Target, molybdopterin converting factor from Acidiplasma: MKINVRYFASIRDITGRDEECIEINSDDINELKTILFKKYPELLDRRQIFFAVNEEYYNGQRLKDSDNIAVFPQVSGG

Starting nanobody (VHH), numbered sequentially along the chain: EVQLVESGGGVVQPGRSLRLSCAASGFTSEYYEDHWVRQAPGKGLEWIGNISPRGIIDYNPSLKSLVTISRDDSTNTLYLQMNSLRAEDTAIYYCARSILGGNFFLGELDADSWGKGTLVTVSS

Predicted structure:
Amino acid sequence: MKINVRYFASIRDITGRDEECIEINSDDINELKTILFKKYPELLDRRQIFFAVNEEYYNGQRLKDSDNIAVFPQVSGG
Amino acid sequence: EVQLVESGGGVVQPGRSLRLSCAASGFTSEYYEDHWVRQAPGKGLEWIGNISPRGIIDYNPSLKSLVTISRDDSTNTLYLQMNSLRAEDTAIYYCARSILGGNFFLGELDADSWGKGTLVTVSS
Repeated sequence: MKINVRYFASIRDITGRDEECIEINSDDINELKTILFKKYPELLDRRQIFFAVNEEYYNGQRLKDSDNIAVFPQVSGG
Repeated sequence: EVQLVESGGGVVQPGRSLRLSCAASGFTSEYYEDHWVRQAPGKGLEWIGNISPRGIIDYNPSLKSLVTISRDDSTNTLYLQMNSLRAEDTAIYYCARSILGGNFFLGELDADSWGKGTLVTVSS
């Protein structure tokens, strides 16, 4: 399936782009996260990274083809 | 496959301290963070805190003065030190592991690996 990924704030500085399409073989966000951390290892230096699926915080949803994933840093002291 | 085994639970008197351990075995991804979570009888899950892949520790603000999280990377063991225990600390204590970016602080529990829990009973 193909996933639309958008990067915000300091995450955009790490990736060097606003968005990209990533192809994954499962409906598991962990596959997407593994691809992102392998491609952009500087993401691991952050205290927290948040993922939103279709404008809602990730909370165990299975991914669907053409889903929109936002990746953004913490917005509070976390 | 990662397996998590908590230990150190039991019956303890109020005012005492207790150190819980979580031993991890199996393959470990460099992208994982570890959490302590508890569930009191008849209540929802309460996130205690976590430690990130790079060793950054965060706590639930309401519990921060009562607990200390640490990790020994040489033994793959996560620790929870709890002090001045009270009856309301009676709960099943779990360790959990998820890839960085988990949502435990939002009250949701979608970890990749869970321990079976260790019971702590604070009773005189």

All structures were modelled, and the effects on binding are predictions that have not been tested experimentally.

## Candidate 1: S52Y

S52Y, in the binder's CDR2, scored below the starting sequence, which remained the working design. Ser52 had made no stable contact with the target, and the tyrosine variant could not be placed reliably. The site may lack room for a ring, but the contacts did not establish a cause.

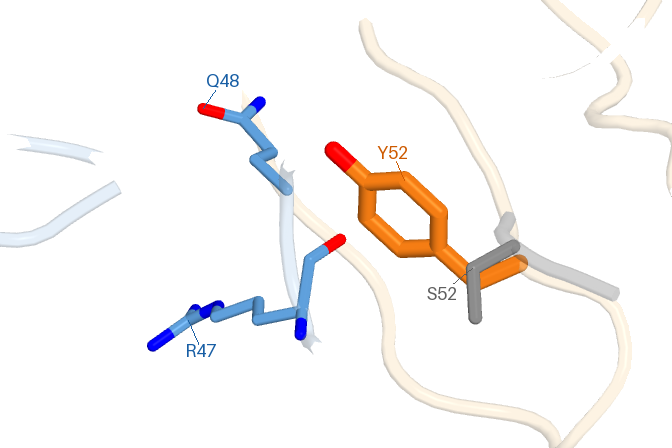
S52Y overlaid on the earlier pose near target Arg47 and Gln48, with the old side chain gray, the new one orange and target residues blue. Only one of the repeated predictions is pictured each time, with dashes for its possible hydrogen bonds; the text follows the consensus of the predictions, so the two can differ.

## Candidate 2: N50L

The modelled interface deteriorated with N50L in CDR2. Binder Asn50 had no persistent target partner, and the leucine variant's binding mode was uncertain, so the contacts left the decline unexplained.

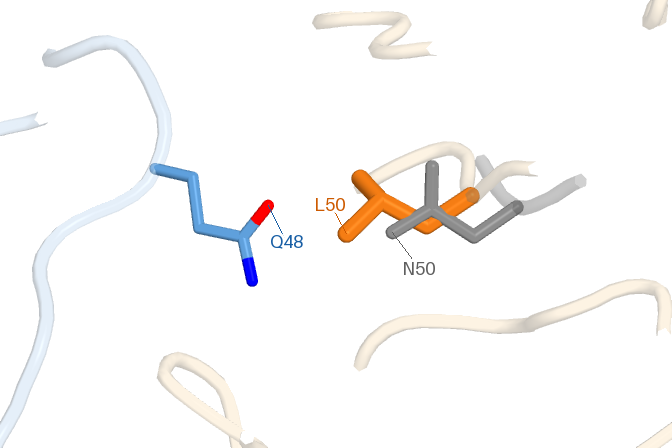
N50L beside target Gln48.

## Candidate 3: D110E

D110E, in CDR3, scored about level with the working design and was not kept. Binder Asp110 had hydrogen-bonded to the backbone of target Gly60, whereas the longer glutamate rested against that loop residue, apparently an even exchange.

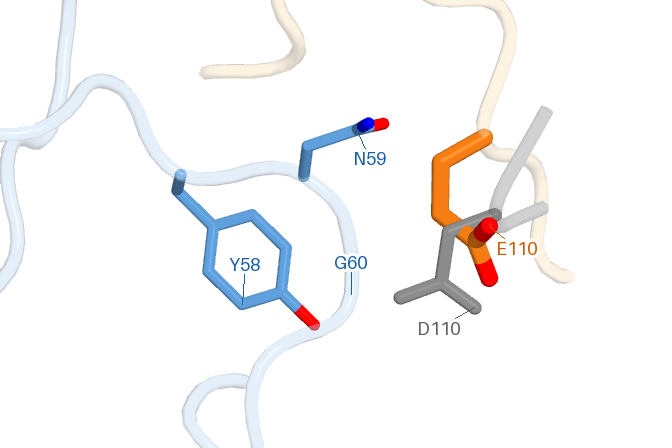
D110E with target Tyr58, Asn59 and Gly60.

## Candidate 4: L100Q

The CDR3 mutation L100Q made no appreciable difference and was set aside. Like leucine, glutamine lay against target Phe37 and Leu44. It added a hydrogen bond to the backbone of target Arg46, and the binder's Gly102 backbone gained one to target Gln48. The cost of partly burying a polar amide may have offset these gains.

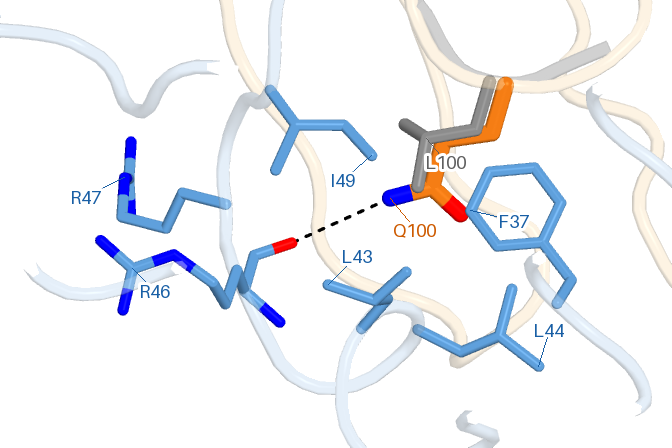
L100Q among target Phe37, Leu44, Arg46 and their neighbours.

## Candidate 5: R54W

With R54W in CDR2, the candidate scored below the working design. Binder Arg54 had packed against target Leu44 and Asp45 and formed a salt bridge with the latter. Tryptophan cannot supply that charge pairing, which may explain why no dependable pose emerged.

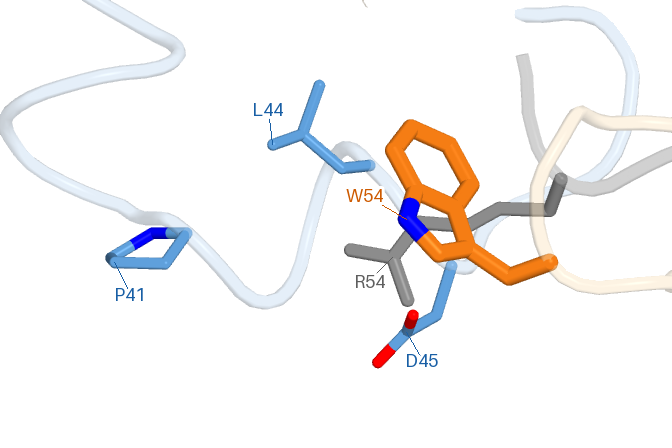
R54W near target Pro41, Leu44 and Asp45.

## Candidate 6: D58Q

D58Q, in CDR2, scored on a par with the working design and was not adopted. The salt bridge from binder Asp58 to target Arg47 gave way to a hydrogen bond with that residue's backbone, while packing persisted. The binder's Gly102 backbone also bonded to target Gln48. This charge pair therefore seemed replaceable.

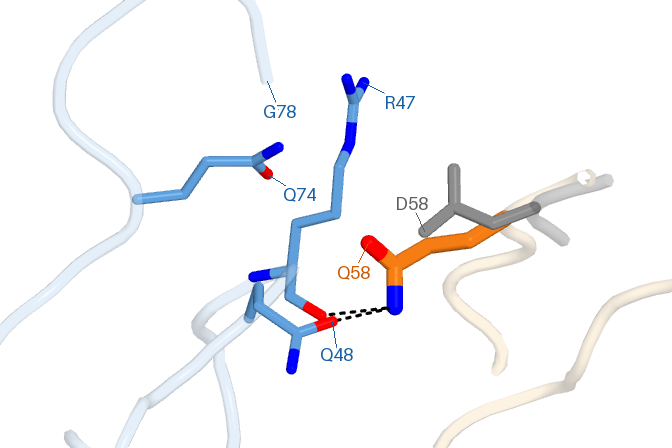
D58Q with target Arg47, Gln48, Gln74 and Gly78.

## Candidate 7: R54Y

R54Y caused the modelled interface to deteriorate, and the binder's placement became uncertain. Tyrosine can donate a hydrogen bond, but its neutral hydroxyl was probably a poor substitute for arginine's positive charge opposite target Asp45.

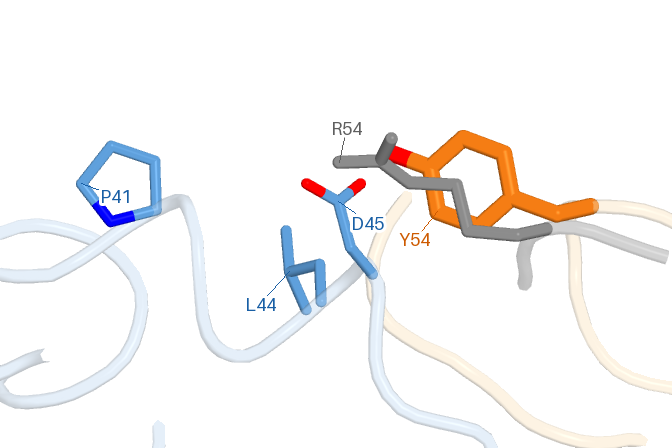
R54Y superimposed on the earlier pose, beside target Pro41, Leu44 and Asp45.

## Candidate 8: Y31F

In CDR1, Y31F scored much like the working design and was not retained. Phenylalanine preserved tyrosine's contacts with the target's helical residues Thr34, Phe37 and Leu44 and also reached Lys38. The ring appeared to matter more than the hydroxyl.

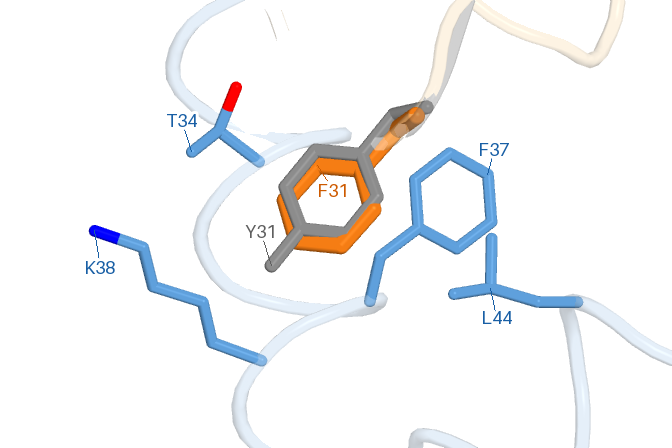
Y31F against target Thr34, Phe37, Lys38 and Leu44.

## Candidate 9: G101R

The candidate carrying G101R in CDR3 scored below the working design. The backbone of binder Gly101 had hydrogen-bonded to target Lys33, and with arginine no convincing complex was obtained. A long, positive side chain could have crowded this close approach or repelled the lysine.

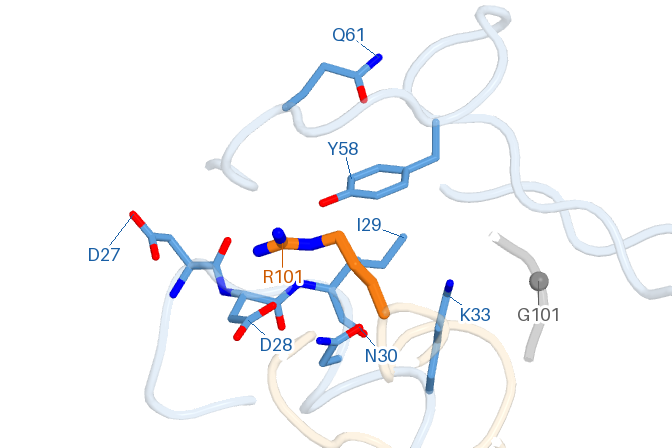
G101R laid onto the earlier pose, with target residues including Asn30, Lys33 and Tyr58.

## Candidate 10: Y31E

The modelled interface deteriorated with Y31E, leaving the binding orientation unresolved. Binder Tyr31 had covered target Thr34, Phe37 and Leu44. Since phenylalanine was tolerated, the likely problem was trading a ring for a carboxylate against a largely nonpolar surface.

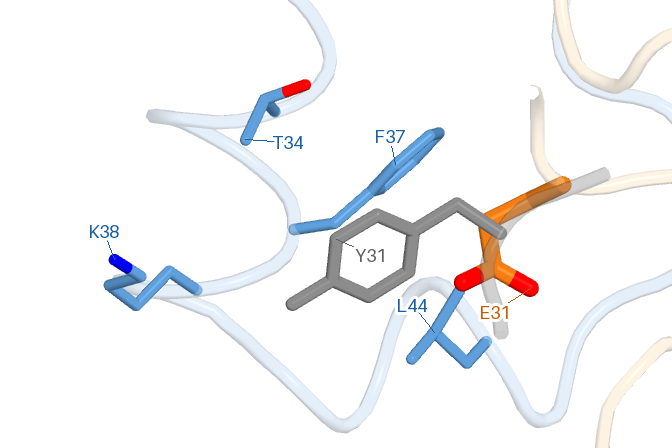
Y31E facing target Thr34, Phe37, Lys38 and Leu44.

## Candidate 11: R54V

R54V scored below the working design and yielded no trustworthy pose. Valine has neither the reach nor the charge that arginine used to engage target Asp45. Its small size suggested that bulk alone did not explain the aromatic results at this position.

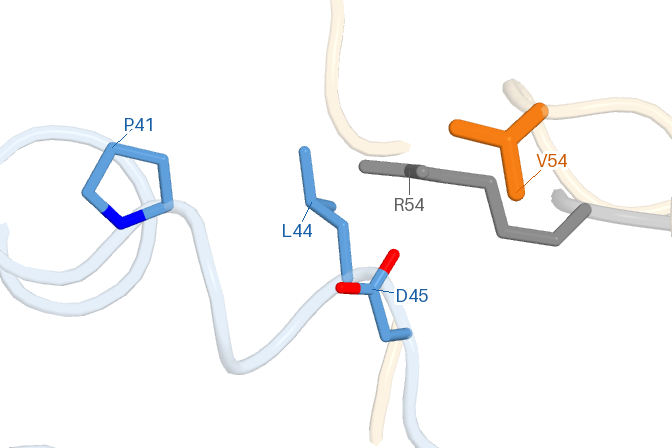
R54V alongside target Pro41, Leu44 and Asp45.

## Candidate 12: R54E

With the charge reversal R54E, the modelled interface deteriorated and the complex was poorly defined. Glutamate would be expected to repel target Asp45, arginine's former partner, consistent with a preference for positive charge here.

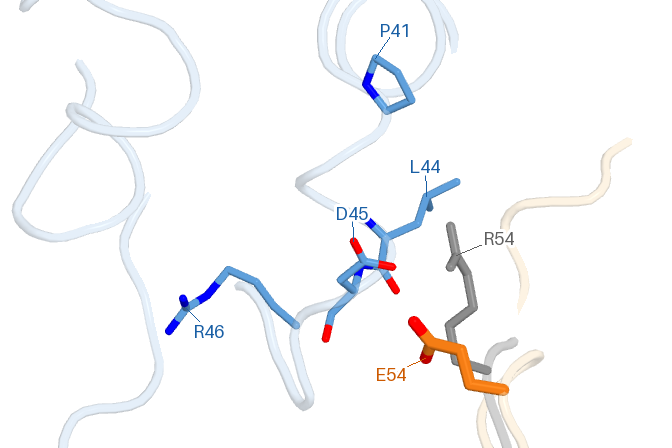
R54E mapped onto the earlier pose near target Pro41, Leu44, Asp45 and Arg46.

## Candidate 13: L100F

L100F scored far above the working design and replaced it. Phenylalanine kept leucine's contacts with target Phe37 and Leu44 and extended to Arg47, Gln48 and Ile49, while the binder's Ile57 backbone gained a hydrogen bond to target Arg47. The ring probably filled the space between helix and loop better than leucine or glutamine.

The gain came despite losses elsewhere in CDR3. Binder Asn103 lost its bond to the target's Tyr58 backbone, and binder Phe105 and Leu106 no longer packed against target Phe50 and Tyr57, respectively.

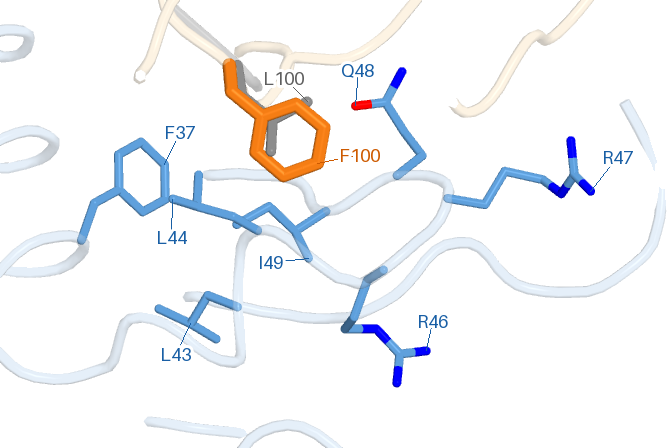
L100F amid target residues including Phe37, Leu44, Arg47, Gln48 and Ile49.

## Candidate 14: N103I

N103I, in CDR3, scored roughly level with the new working design and was not carried forward. Binder Asn103 had only grazed target Phe50 and Tyr58 in this background. Isoleucine settled against Tyr58, without evident benefit from the nonpolar contact.

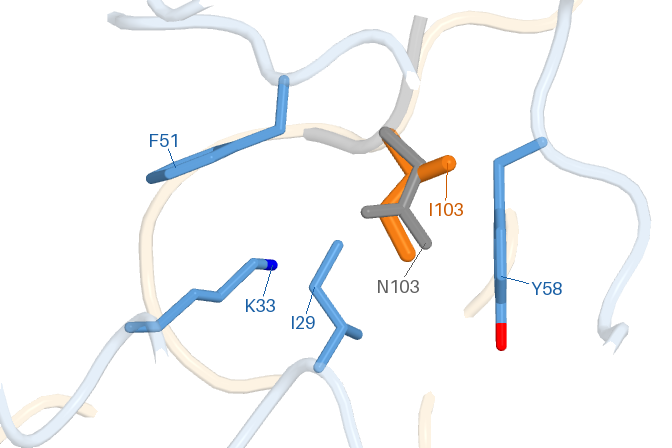
N103I with target Ile29, Lys33, Phe51 and Tyr58.

## Candidate 15: D110Y

The modelled interface improved with D110Y, which joined L100F in the working design. Binder Asp110 had by then only brushed target Tyr58, whereas tyrosine lay along Tyr58, Asn59 and Gly60. A broad ring plausibly covered this loop better than an acidic side chain, although glutamate had been tried in a different background.

Hydrogen bonds also appeared from binder Asp58 to target Gln48, from the binder's Ile99 backbone to target Lys33, and from binder Asn103 to the target's Tyr58 backbone.

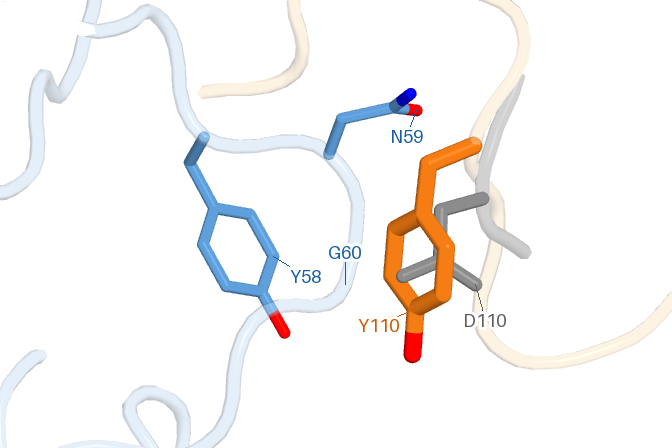
D110Y beside target Tyr58, Asn59 and Gly60.

## Candidate 16: R54W

Applied to the updated working design, R54W scored far below it. Arginine had still touched target Leu44 and paired with Asp45, and the tryptophan variant again lacked a credible pose. The gains in CDR3 apparently could not compensate for removing this salt bridge.

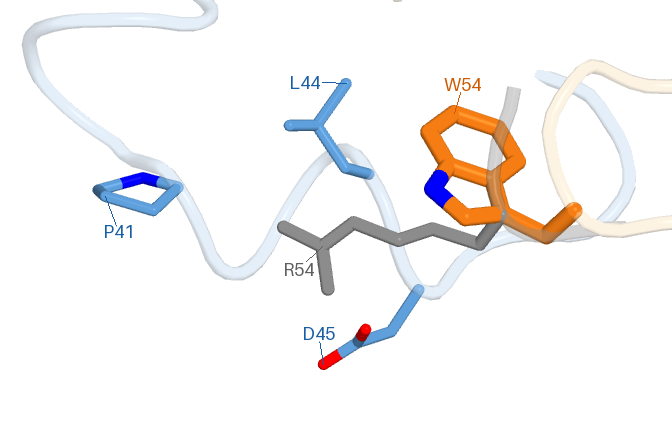
R54W next to target Pro41, Leu44 and Asp45.

## Candidate 17: F105Q

F105Q, in CDR3, scored above the working design and was incorporated. Binder Phe105 had contacted target Gln48 and Phe50 in this background, and glutamine did the same, while binder Asp58 lost its salt bridge to target Arg47. A slimmer polar group may have suited this mixed surface, but the contacts did not account for the gain.

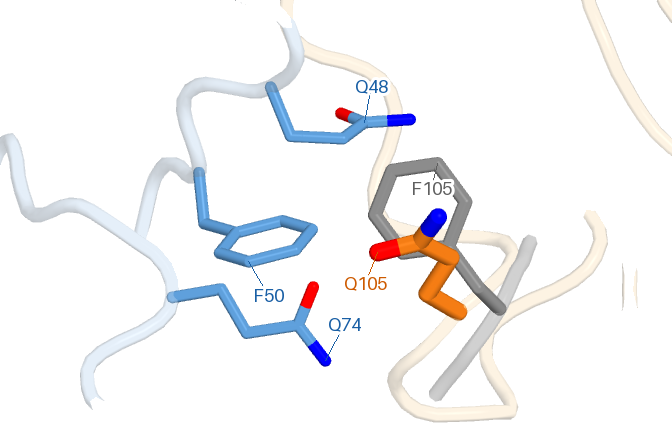
F105Q near target Gln48, Phe50 and Gln74.

## Candidate 18: G101R

The modelled interface deteriorated sharply when G101R was introduced into this working design. Glycine had maintained its backbone bond to target Lys33, whereas the arginine variant could not be positioned with confidence. Crowding, repulsion or loss of glycine's backbone flexibility could each have contributed.

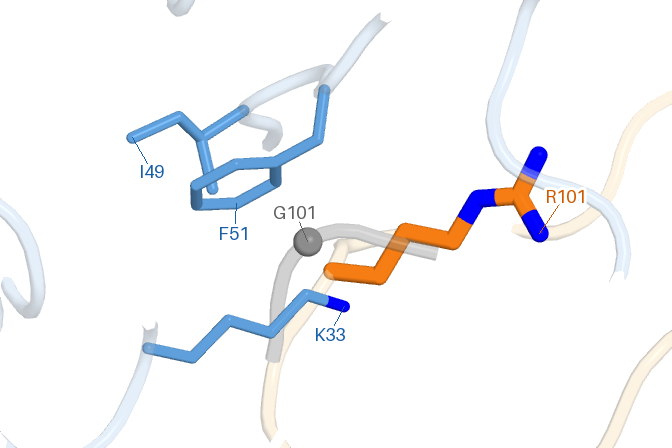
G101R with target Lys33, Ile49 and Phe51.

## Candidate 19: I99F

I99F, in CDR3, scored about the same as the working design and was not kept. Phenylalanine retained isoleucine's packing against target Asn30 and Lys33 but not Phe37, and the backbone bonds from binder positions 99 and 101 to Lys33 disappeared. Binder Phe100 gained contact with target Arg46, while binder Tyr31 lost target Lys38. Why these losses cost so little was unclear.

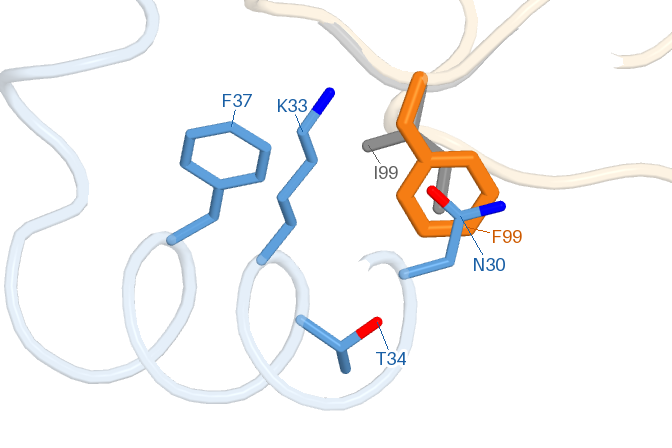
I99F beside target Asn30, Lys33, Thr34 and Phe37.

## Final design

The best design combined L100F/F105Q/D110Y. It scored far above the starting nanobody, and its interface was predicted with confidence.

Final sequence: EVQLVESGGGVVQPGRSLRLSCAASGFTSEYYEDHWVRQAPGKGLEWIGNISPRGIIDYNPSLKSLVTISRDDSTNTLYLQMNSLRAEDTAIYYCARSIFGGNFQLGELYADSWGKGTLVTVSS

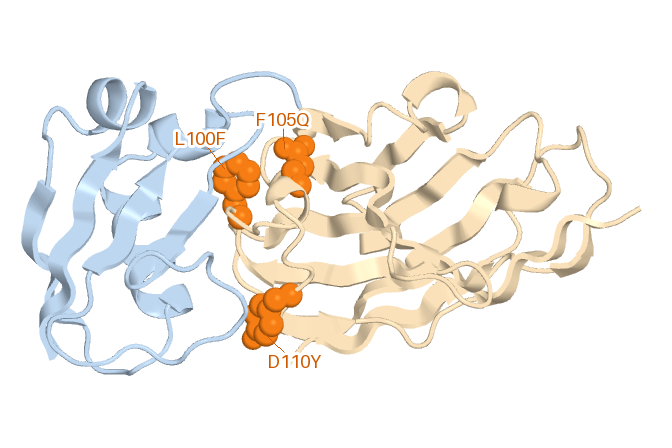
The whole final complex, with the target pale blue, the binder pale orange and the side chains changed by L100F/F105Q/D110Y as orange spheres.

## What the predictions favored

The predictions favored aromatic binder residues over the target's nonpolar Phe37 and Leu44: tyrosine or phenylalanine at position 31, and above all phenylalanine at 100, which also reached the target's Arg47 to Ile49 loop. Tyrosine at binder position 110 suited the target's Tyr58 to Gly60 loop. Rings were not preferred everywhere, since glutamine scored above phenylalanine at binder position 105 and phenylalanine offered no advantage over isoleucine at 99.

The models also favored keeping binder Arg54 opposite target Asp45, and Gly101 where the CDR3 backbone met target Lys33. The salt bridge from binder Asp58 appeared dispensable, and position 103 accepted asparagine or isoleucine. The binder changes to avoid were aromatic, small nonpolar or acidic replacements at 54, arginine at 101, glutamate at 31 and, for less clear reasons, leucine at 50 and tyrosine at 52.